A nanobody against a NifU C-terminal domain protein

The target was a NIF system FeS cluster assembly NifU C-terminal domain-containing protein from Myxococcia, with the sequence: MTGDNETRRRLEAALDRLRPGLLRDGGNAELLGVGADGTVKLEMQGACATCPAQAVTLRHAVEPLLREAVPSVSAVVPVSGDPTPLDI

The starting nanobody was: QVQLQESGGGLVQPGGSLRLSCAASGRISSISQSSWFRQAPGKEREFVAVAISFLGRSFYADSVQGRFTVSRDDAKNTVYLQMNSLKPEDTAVYYCAINARRLSGRWRAYWGQGTQVTVSA

The site had three main parts. Target Leu18, Gly21, Leu22, Arg24 and Asp25 lay along a helix that ended at Gly26. A second stretch ran from Gly46 through Ala47, Thr50, Cys51 and Pro52 to Ala53, and another helix presented Val56, Thr57, His60 and Ala61. The starting nanobody reached both helices with CDR2, touched target Asp25, Cys51 and Thr57 with CDR1, and gathered CDR3 and framework side chains around target Pro52.

All structures and binding effects described here were computed, and none was measured. Each trial applied one or more replacements to the incumbent, the best design up to that point.

1. S35K+S53F+F54Q+G105K came out behind the starting design in the prediction. Binder Ser53 had hydrogen-bonded to target Asp25, and binder Phe54 had rested on target Gly21 and Leu22, while the other two positions only grazed the target. The variant could not be placed reliably. Losing a hydroxyl and an aromatic contact may have hurt, but no single replacement could be blamed.

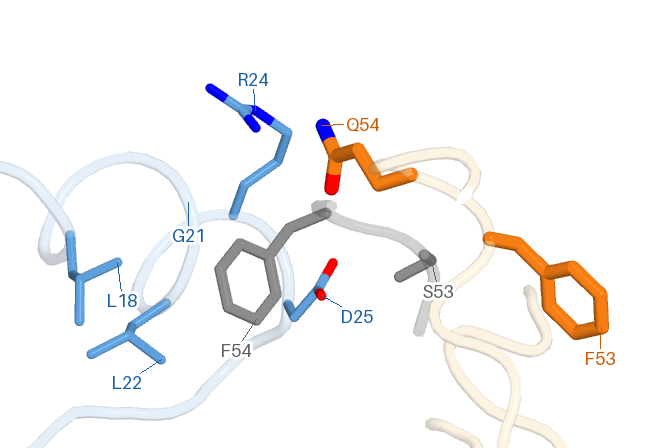
F54Q and S53F are overlaid on the earlier pose near target Gly21, Leu22 and Asp25, with old side chains gray, new ones orange and target residues blue. These views use one predicted model apiece and draw its polar contacts as dashes; some don't hold up in repeat predictions, and the text doesn't count them.

2. F59I finished level with the incumbent and was not kept. The binder's phenylalanine had lain against target His60. Isoleucine held that contact and added target Val56, while binder Phe54 reached target Thr57. An aliphatic side chain apparently served as well as a ring here, although the added contacts brought no predicted advantage.

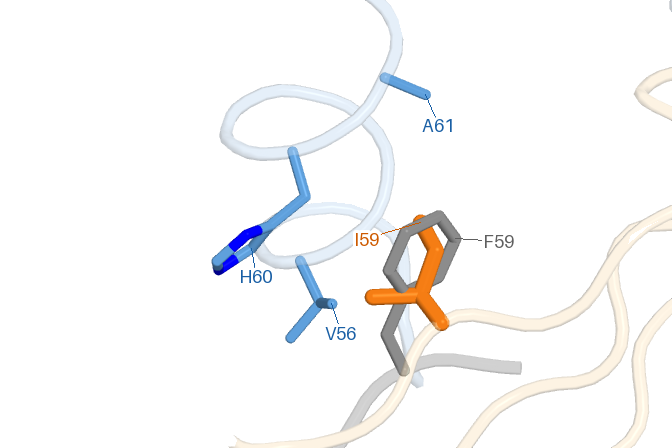
F59I is shown beside target Val56, His60 and Ala61.

3. With S35G+I52A+S53R+I98T, the prediction was essentially unchanged, and the starting design stayed. Shortening binder Ile52 removed its packing against target Thr57, and binder Arg53 only brushed target Asp25, where serine had made a hydrogen bond. Binder positions 35 and 98 had little contact before or after. Either the lost interactions mattered little or the replacements offset one another.

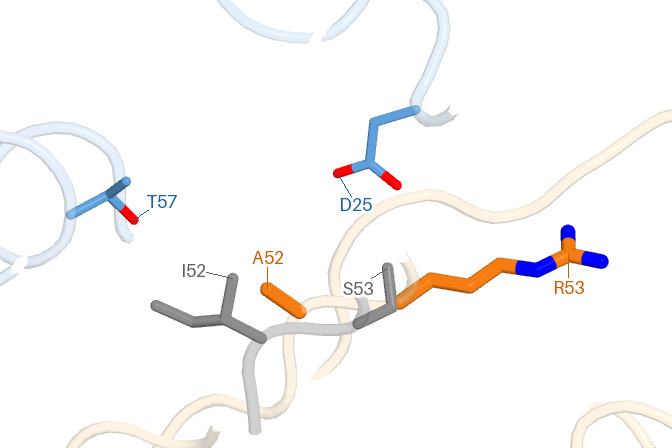
S53R and I52A appear with target Asp25 and Thr57.

4. S53R+L55V+R57M+F59I came out ahead in the prediction and became the incumbent. Binder Arg53 turned a hydrogen bond with target Asp25 into a salt bridge, though it lay near the like charge of target Arg24. Binder Val55 and Met57 both packed against target Ala61, which leucine had scarcely reached and arginine had not steadily touched. Binder Ile59 again spanned target Val56 and His60. Broader nonpolar cover of this helix plausibly helped, but the contributions were not separated.

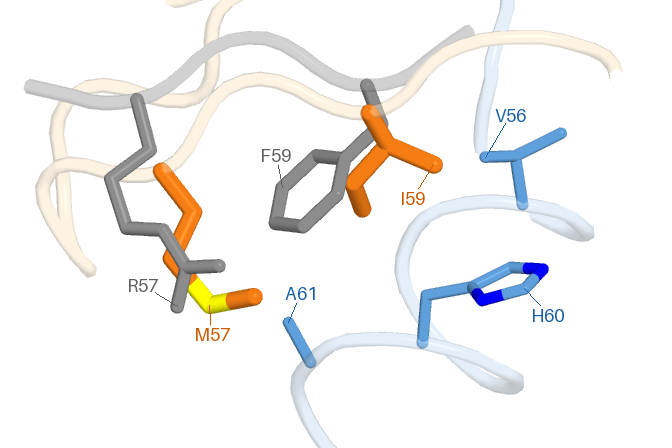
F59I and R57M are drawn with target Val56, His60 and Ala61.

5. F54M+I59S+R106Q+W107S fell far behind in the prediction. In the incumbent, binder Phe54 had touched target Leu18, Gly21, Leu22 and Thr57, and binder Trp107 had covered target Asp25, Gly26, Ala47 and Pro85. Removing both rings along with binder Ile59 probably cost too much packing surface, although no dependable structure emerged to confirm it.

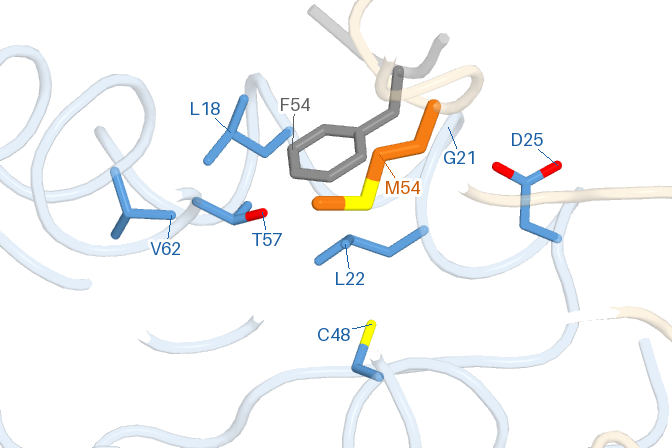
F54M is shown among target Leu18, Gly21, Leu22, Asp25 and Thr57.

6. The prediction put S32R+Q33Y+F54K+A109Q behind the incumbent. The small binder residues Ser32 and Ala109 had sat against target Asp25 and Pro52, respectively, and binder Gln33 had hydrogen-bonded to target Thr57. All three grew larger, while binder Phe54 exchanged its ring for a charge. Crowding and lost packing were both possible, but the variant's position on the target remained uncertain.

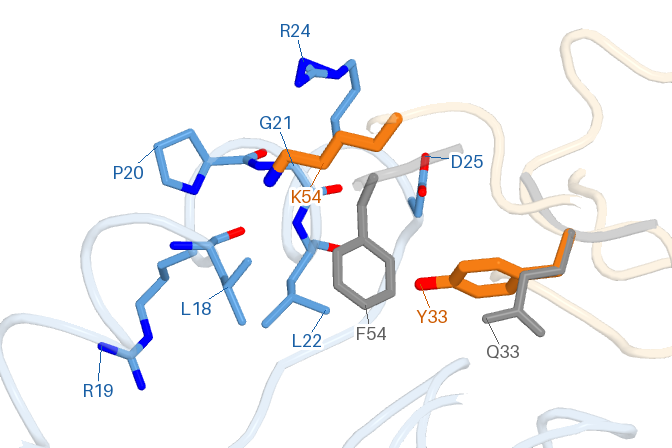
Q33Y and F54K are superimposed on the earlier pose, with target Leu18, Gly21, Leu22, Arg24 and Asp25 drawn.

7. N99G+W107Y came out behind in the prediction. Binder Asn99 had hydrogen-bonded to the backbone of target Ala47, whereas glycine merely grazed target Pro52. Binder Tyr107 kept tryptophan's contacts with target Asp25, Gly26 and Ala47 and bonded to the Asp25 backbone, but lost target Pro85. The missing asparagine was a plausible cause, though the smaller ring could also have contributed.

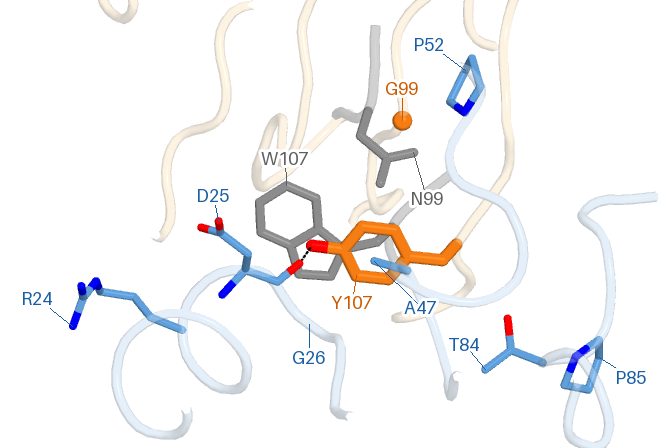
W107Y and N99G appear with target Asp25, Gly26, Ala47, Pro52 and Pro85.

8. S32D+I52F+R106N+A109L ended far behind in the prediction. Binder Ser32 had adjoined target Asp25, so aspartate there risked charge repulsion. Binder Ala109 had fitted against target Pro52 and binder Ile52 against target Thr57, and both became bulkier. The variant found no convincing placement, leaving repulsion and crowding as conjectures.

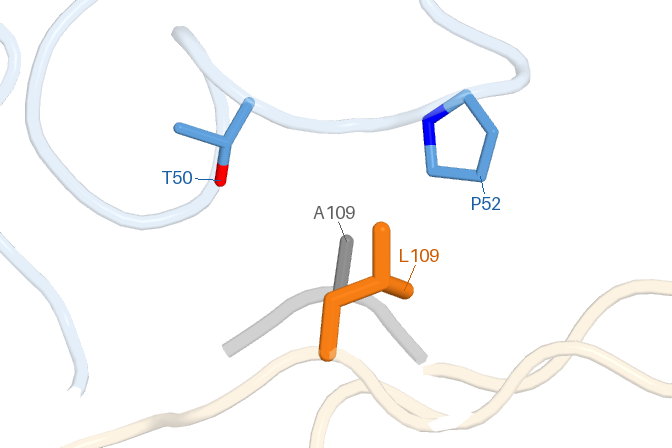
A109L is shown beside target Thr50 and Pro52.

9. I52Y came out ahead in the prediction and was carried forward. Isoleucine had only packed against target Thr57, while tyrosine both packed and formed a hydrogen bond, a suitable pairing for a threonine with its methyl and hydroxyl groups. Binder Ser32 and Gln33 gained hydrogen bonds to the backbones of target Asp25 and Ala47, respectively. In exchange, binder Gln33 lost its bond to target Thr57, and binder Arg53 lost its salt bridge. The gain belonged to this one replacement, but may have arisen through the whole rearranged network.

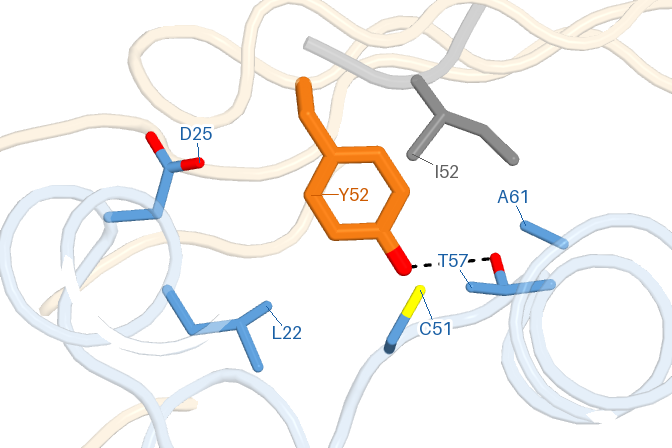
I52Y is drawn with target Leu22, Asp25, Cys51, Thr57 and Ala61.

10. R53S+V55L+I59F+R102I left the design far behind the new incumbent in the prediction. Binder Arg53 and Val55 had by now been making backbone hydrogen bonds to target Asp25, with the valine set against target Gly21 and Leu22. Binder Ile59 had touched target Thr57 and His60, while binder Arg102 was peripheral. Three replacements restored starting residues, which perhaps suited the rearranged CDR2 poorly, but the modelled complex was too uncertain to tell.

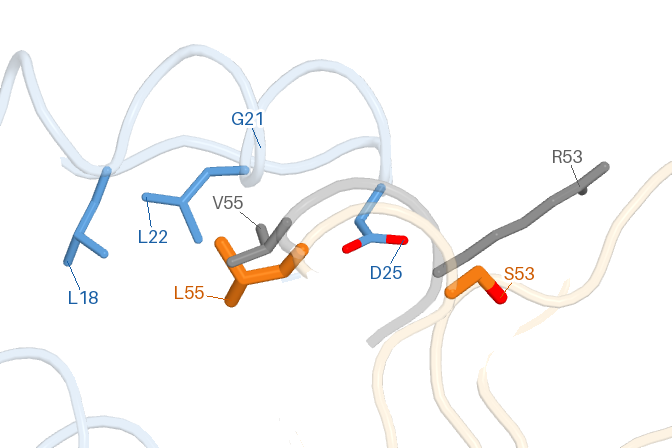
V55L and R53S are shown with target Leu18, Gly21, Leu22 and Asp25.

11. A97V+R106L drew level in the prediction and was set aside. Valine at binder position 97 met target Pro52 just as alanine had. Binder Arg106 had leaned on target Pro85, whereas leucine only skimmed target Thr84, and binder Trp107 picked up target Thr50. Both positions seemed to allow some variation, unless opposing effects cancelled.

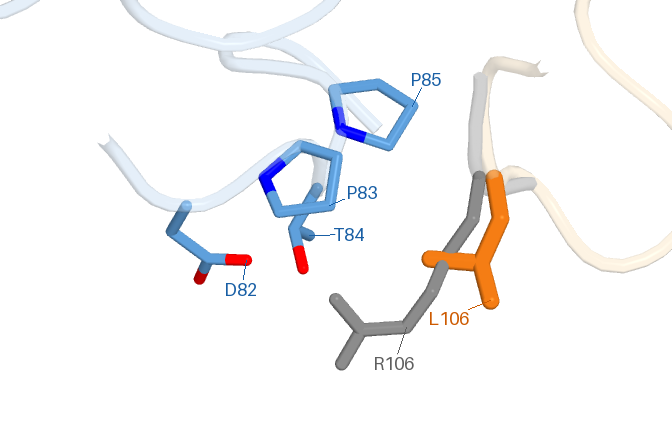
R106L appears beside target Asp82, Pro83, Thr84 and Pro85.

12. V50L+S58T moved ahead in the prediction, and both replacements were retained. Binder Val50 had touched only target Ala53, but the longer leucine also reached target Val56 and Thr57. Binder Tyr52 gained contact with target Asp25, and binder Met57 with target Leu18 and Thr57, while losses included that between binder Phe37 and target Pro52. Neither residue at binder position 58 made steady contact, so fuller packing by leucine was the likelier explanation, though it was not tested alone.

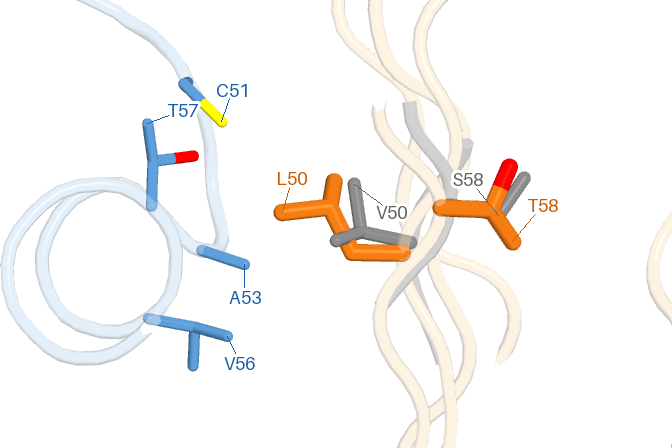
V50L and S58T are drawn with target Cys51, Ala53, Val56 and Thr57.

13. S32T+F54N came out far behind in the prediction. Both new side chains added hydrogen bonds to target Asp25, and both positions kept their earlier contacts. Elsewhere, however, binder Gln33 lost its bond to target Ala47, while binder Tyr52 and the backbone of binder Arg53 let go of target Asp25. The new polar contacts may have disturbed a better arrangement, and asparagine offered less packing surface than phenylalanine.

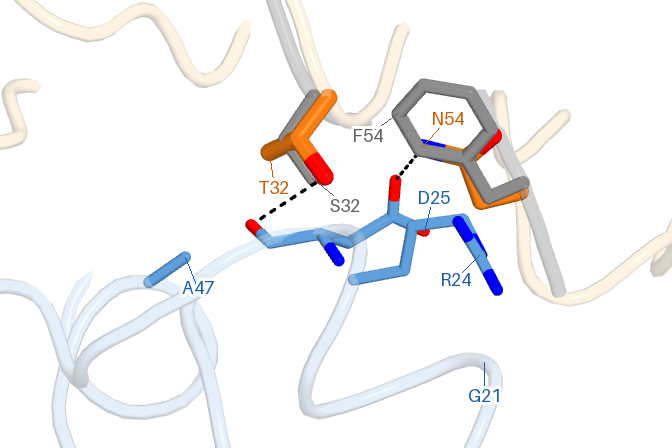
F54N and S32T are shown with target Gly21, Arg24, Asp25 and Ala47.

14. The prediction placed I59P+W107H far behind. Proline at binder position 59 kept target Val56 but lost His60, and histidine at binder position 107 kept target Gly26 and Ala47 but lost Gly46. Binder Tyr52 also parted from target Asp25. Reduced coverage at both positions was a reasonable explanation, and proline may additionally have strained the backbone.

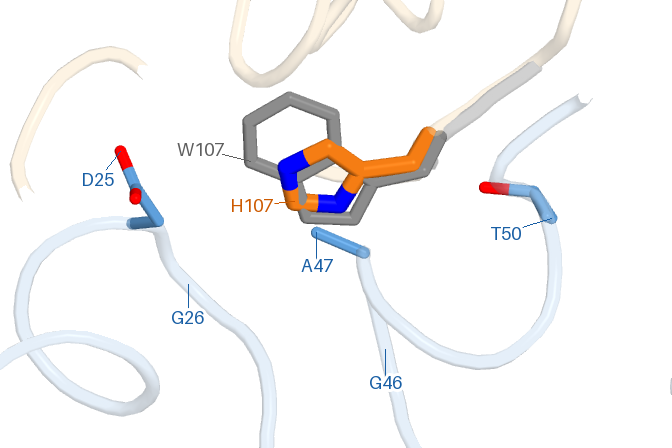
W107H appears among target Asp25, Gly26, Gly46, Ala47 and Thr50.

15. L50V+Y52I, a return to two starting residues, came out far behind in the prediction. Binder Val50 reached only target Ala53, and binder Ile52 touched target Thr57 without a hydrogen bond. The nanobody shifted, and binder Ser32, Gln33 and Arg53 traded their backbone-mediated bonds for earlier contacts, including the salt bridge to target Asp25. This suggested that leucine and tyrosine together supported an arrangement worth more than that salt bridge.

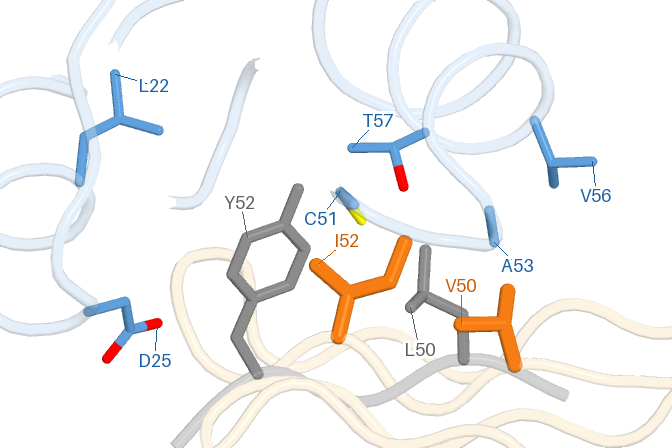
L50V and Y52I are drawn with target Asp25, Ala53, Val56 and Thr57.

16. N99P finished behind the incumbent in the prediction. Binder Asn99 had hydrogen-bonded to target Thr50 and the Ala47 backbone while lying against target Thr50, Cys51 and Pro52. Proline, which cannot donate a hydrogen bond, simply rested on target Ala47, and binder Gln33 lost its bond to that residue too. Together with the glycine variant in trial 7, this pointed to a role for the asparagine amide.

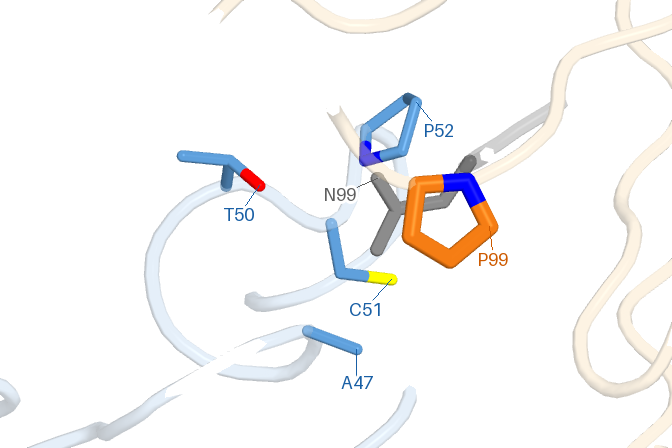
N99P is shown beside target Ala47, Thr50, Cys51 and Pro52.

17. With F54R, the design came out far behind in the prediction. Arginine preserved phenylalanine's packing against target Arg24 and Asp25 and its backbone hydrogen bond, but binder Met57 lost target Leu18 and Thr57. The local contacts did not explain so large a drop. Repulsion from target Arg24 may have contributed, although neutral replacements here had also been in losing variants, consistent with a preference for the aromatic ring itself.

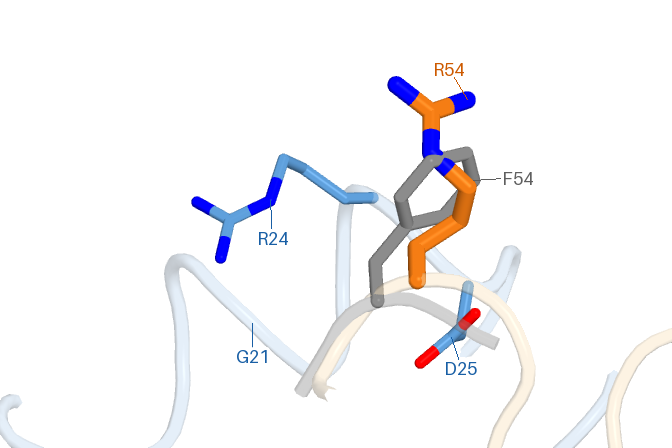
F54R appears with target Gly21, Arg24 and Asp25.

The best design overall came from trial 12 and carried V50L+I52Y+S53R+L55V+R57M+S58T+F59I. It came out far ahead of the start in the prediction, with moderate confidence in its modelled interface. Its sequence was: QVQLQESGGGLVQPGGSLRLSCAASGRISSISQSSWFRQAPGKEREFVALAYRFVGMTIYADSVQGRFTVSRDDAKNTVYLQMNSLKPEDTAVYYCAINARRLSGRWRAYWGQGTQVTVSA

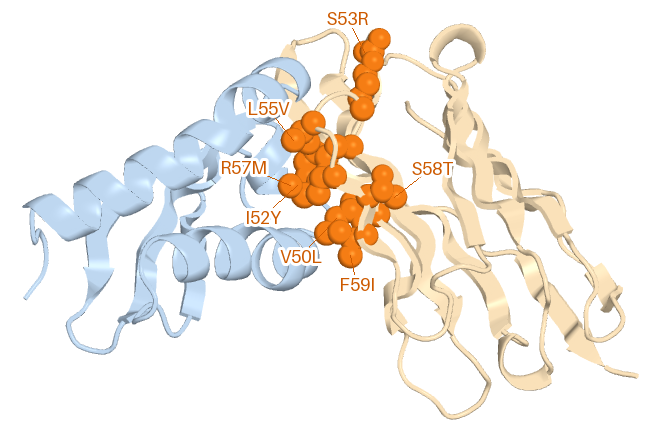
The whole final complex is shown with the target pale blue, the binder pale orange and the side chains that differ from the start as orange spheres.

The predictions favored a binder whose CDR2 joined nonpolar packing to well-placed hydrogen bonds. The clearest preferences, each isolated by a single replacement, were for tyrosine at binder position 52 against target Thr57, phenylalanine at 54 against target Arg24 and Asp25, and, in CDR3, asparagine at 99 bonding to target Ala47 and Thr50. Binder Leu50, Val55, Met57 and Ile59 supplied medium-sized hydrophobic side chains along the two helices, though their support came from combined replacements.

Around this core, the favored model held target Asp25 with the backbone of binder residues 53 to 55, while the polar binder residues Ser32 and Gln33 bonded to the target backbone. The broad ring of binder Trp107 covered target Gly26, Gly46 and Ala47, and binder Ala97, Ala109 and Trp111 enclosed target Pro52.

The predictions disfavored arginine at binder position 54, proline at 99, and shrinking 50 and 52 together. With less certainty, they also argued against other nonaromatic residues at 54, smaller residues at 107, serine or proline at 59, and larger residues at 32 or 109. A salt bridge or extra side-chain hydrogen bonds to target Asp25 did not ensure better predicted binding when the surrounding packing and backbone bonds were lost.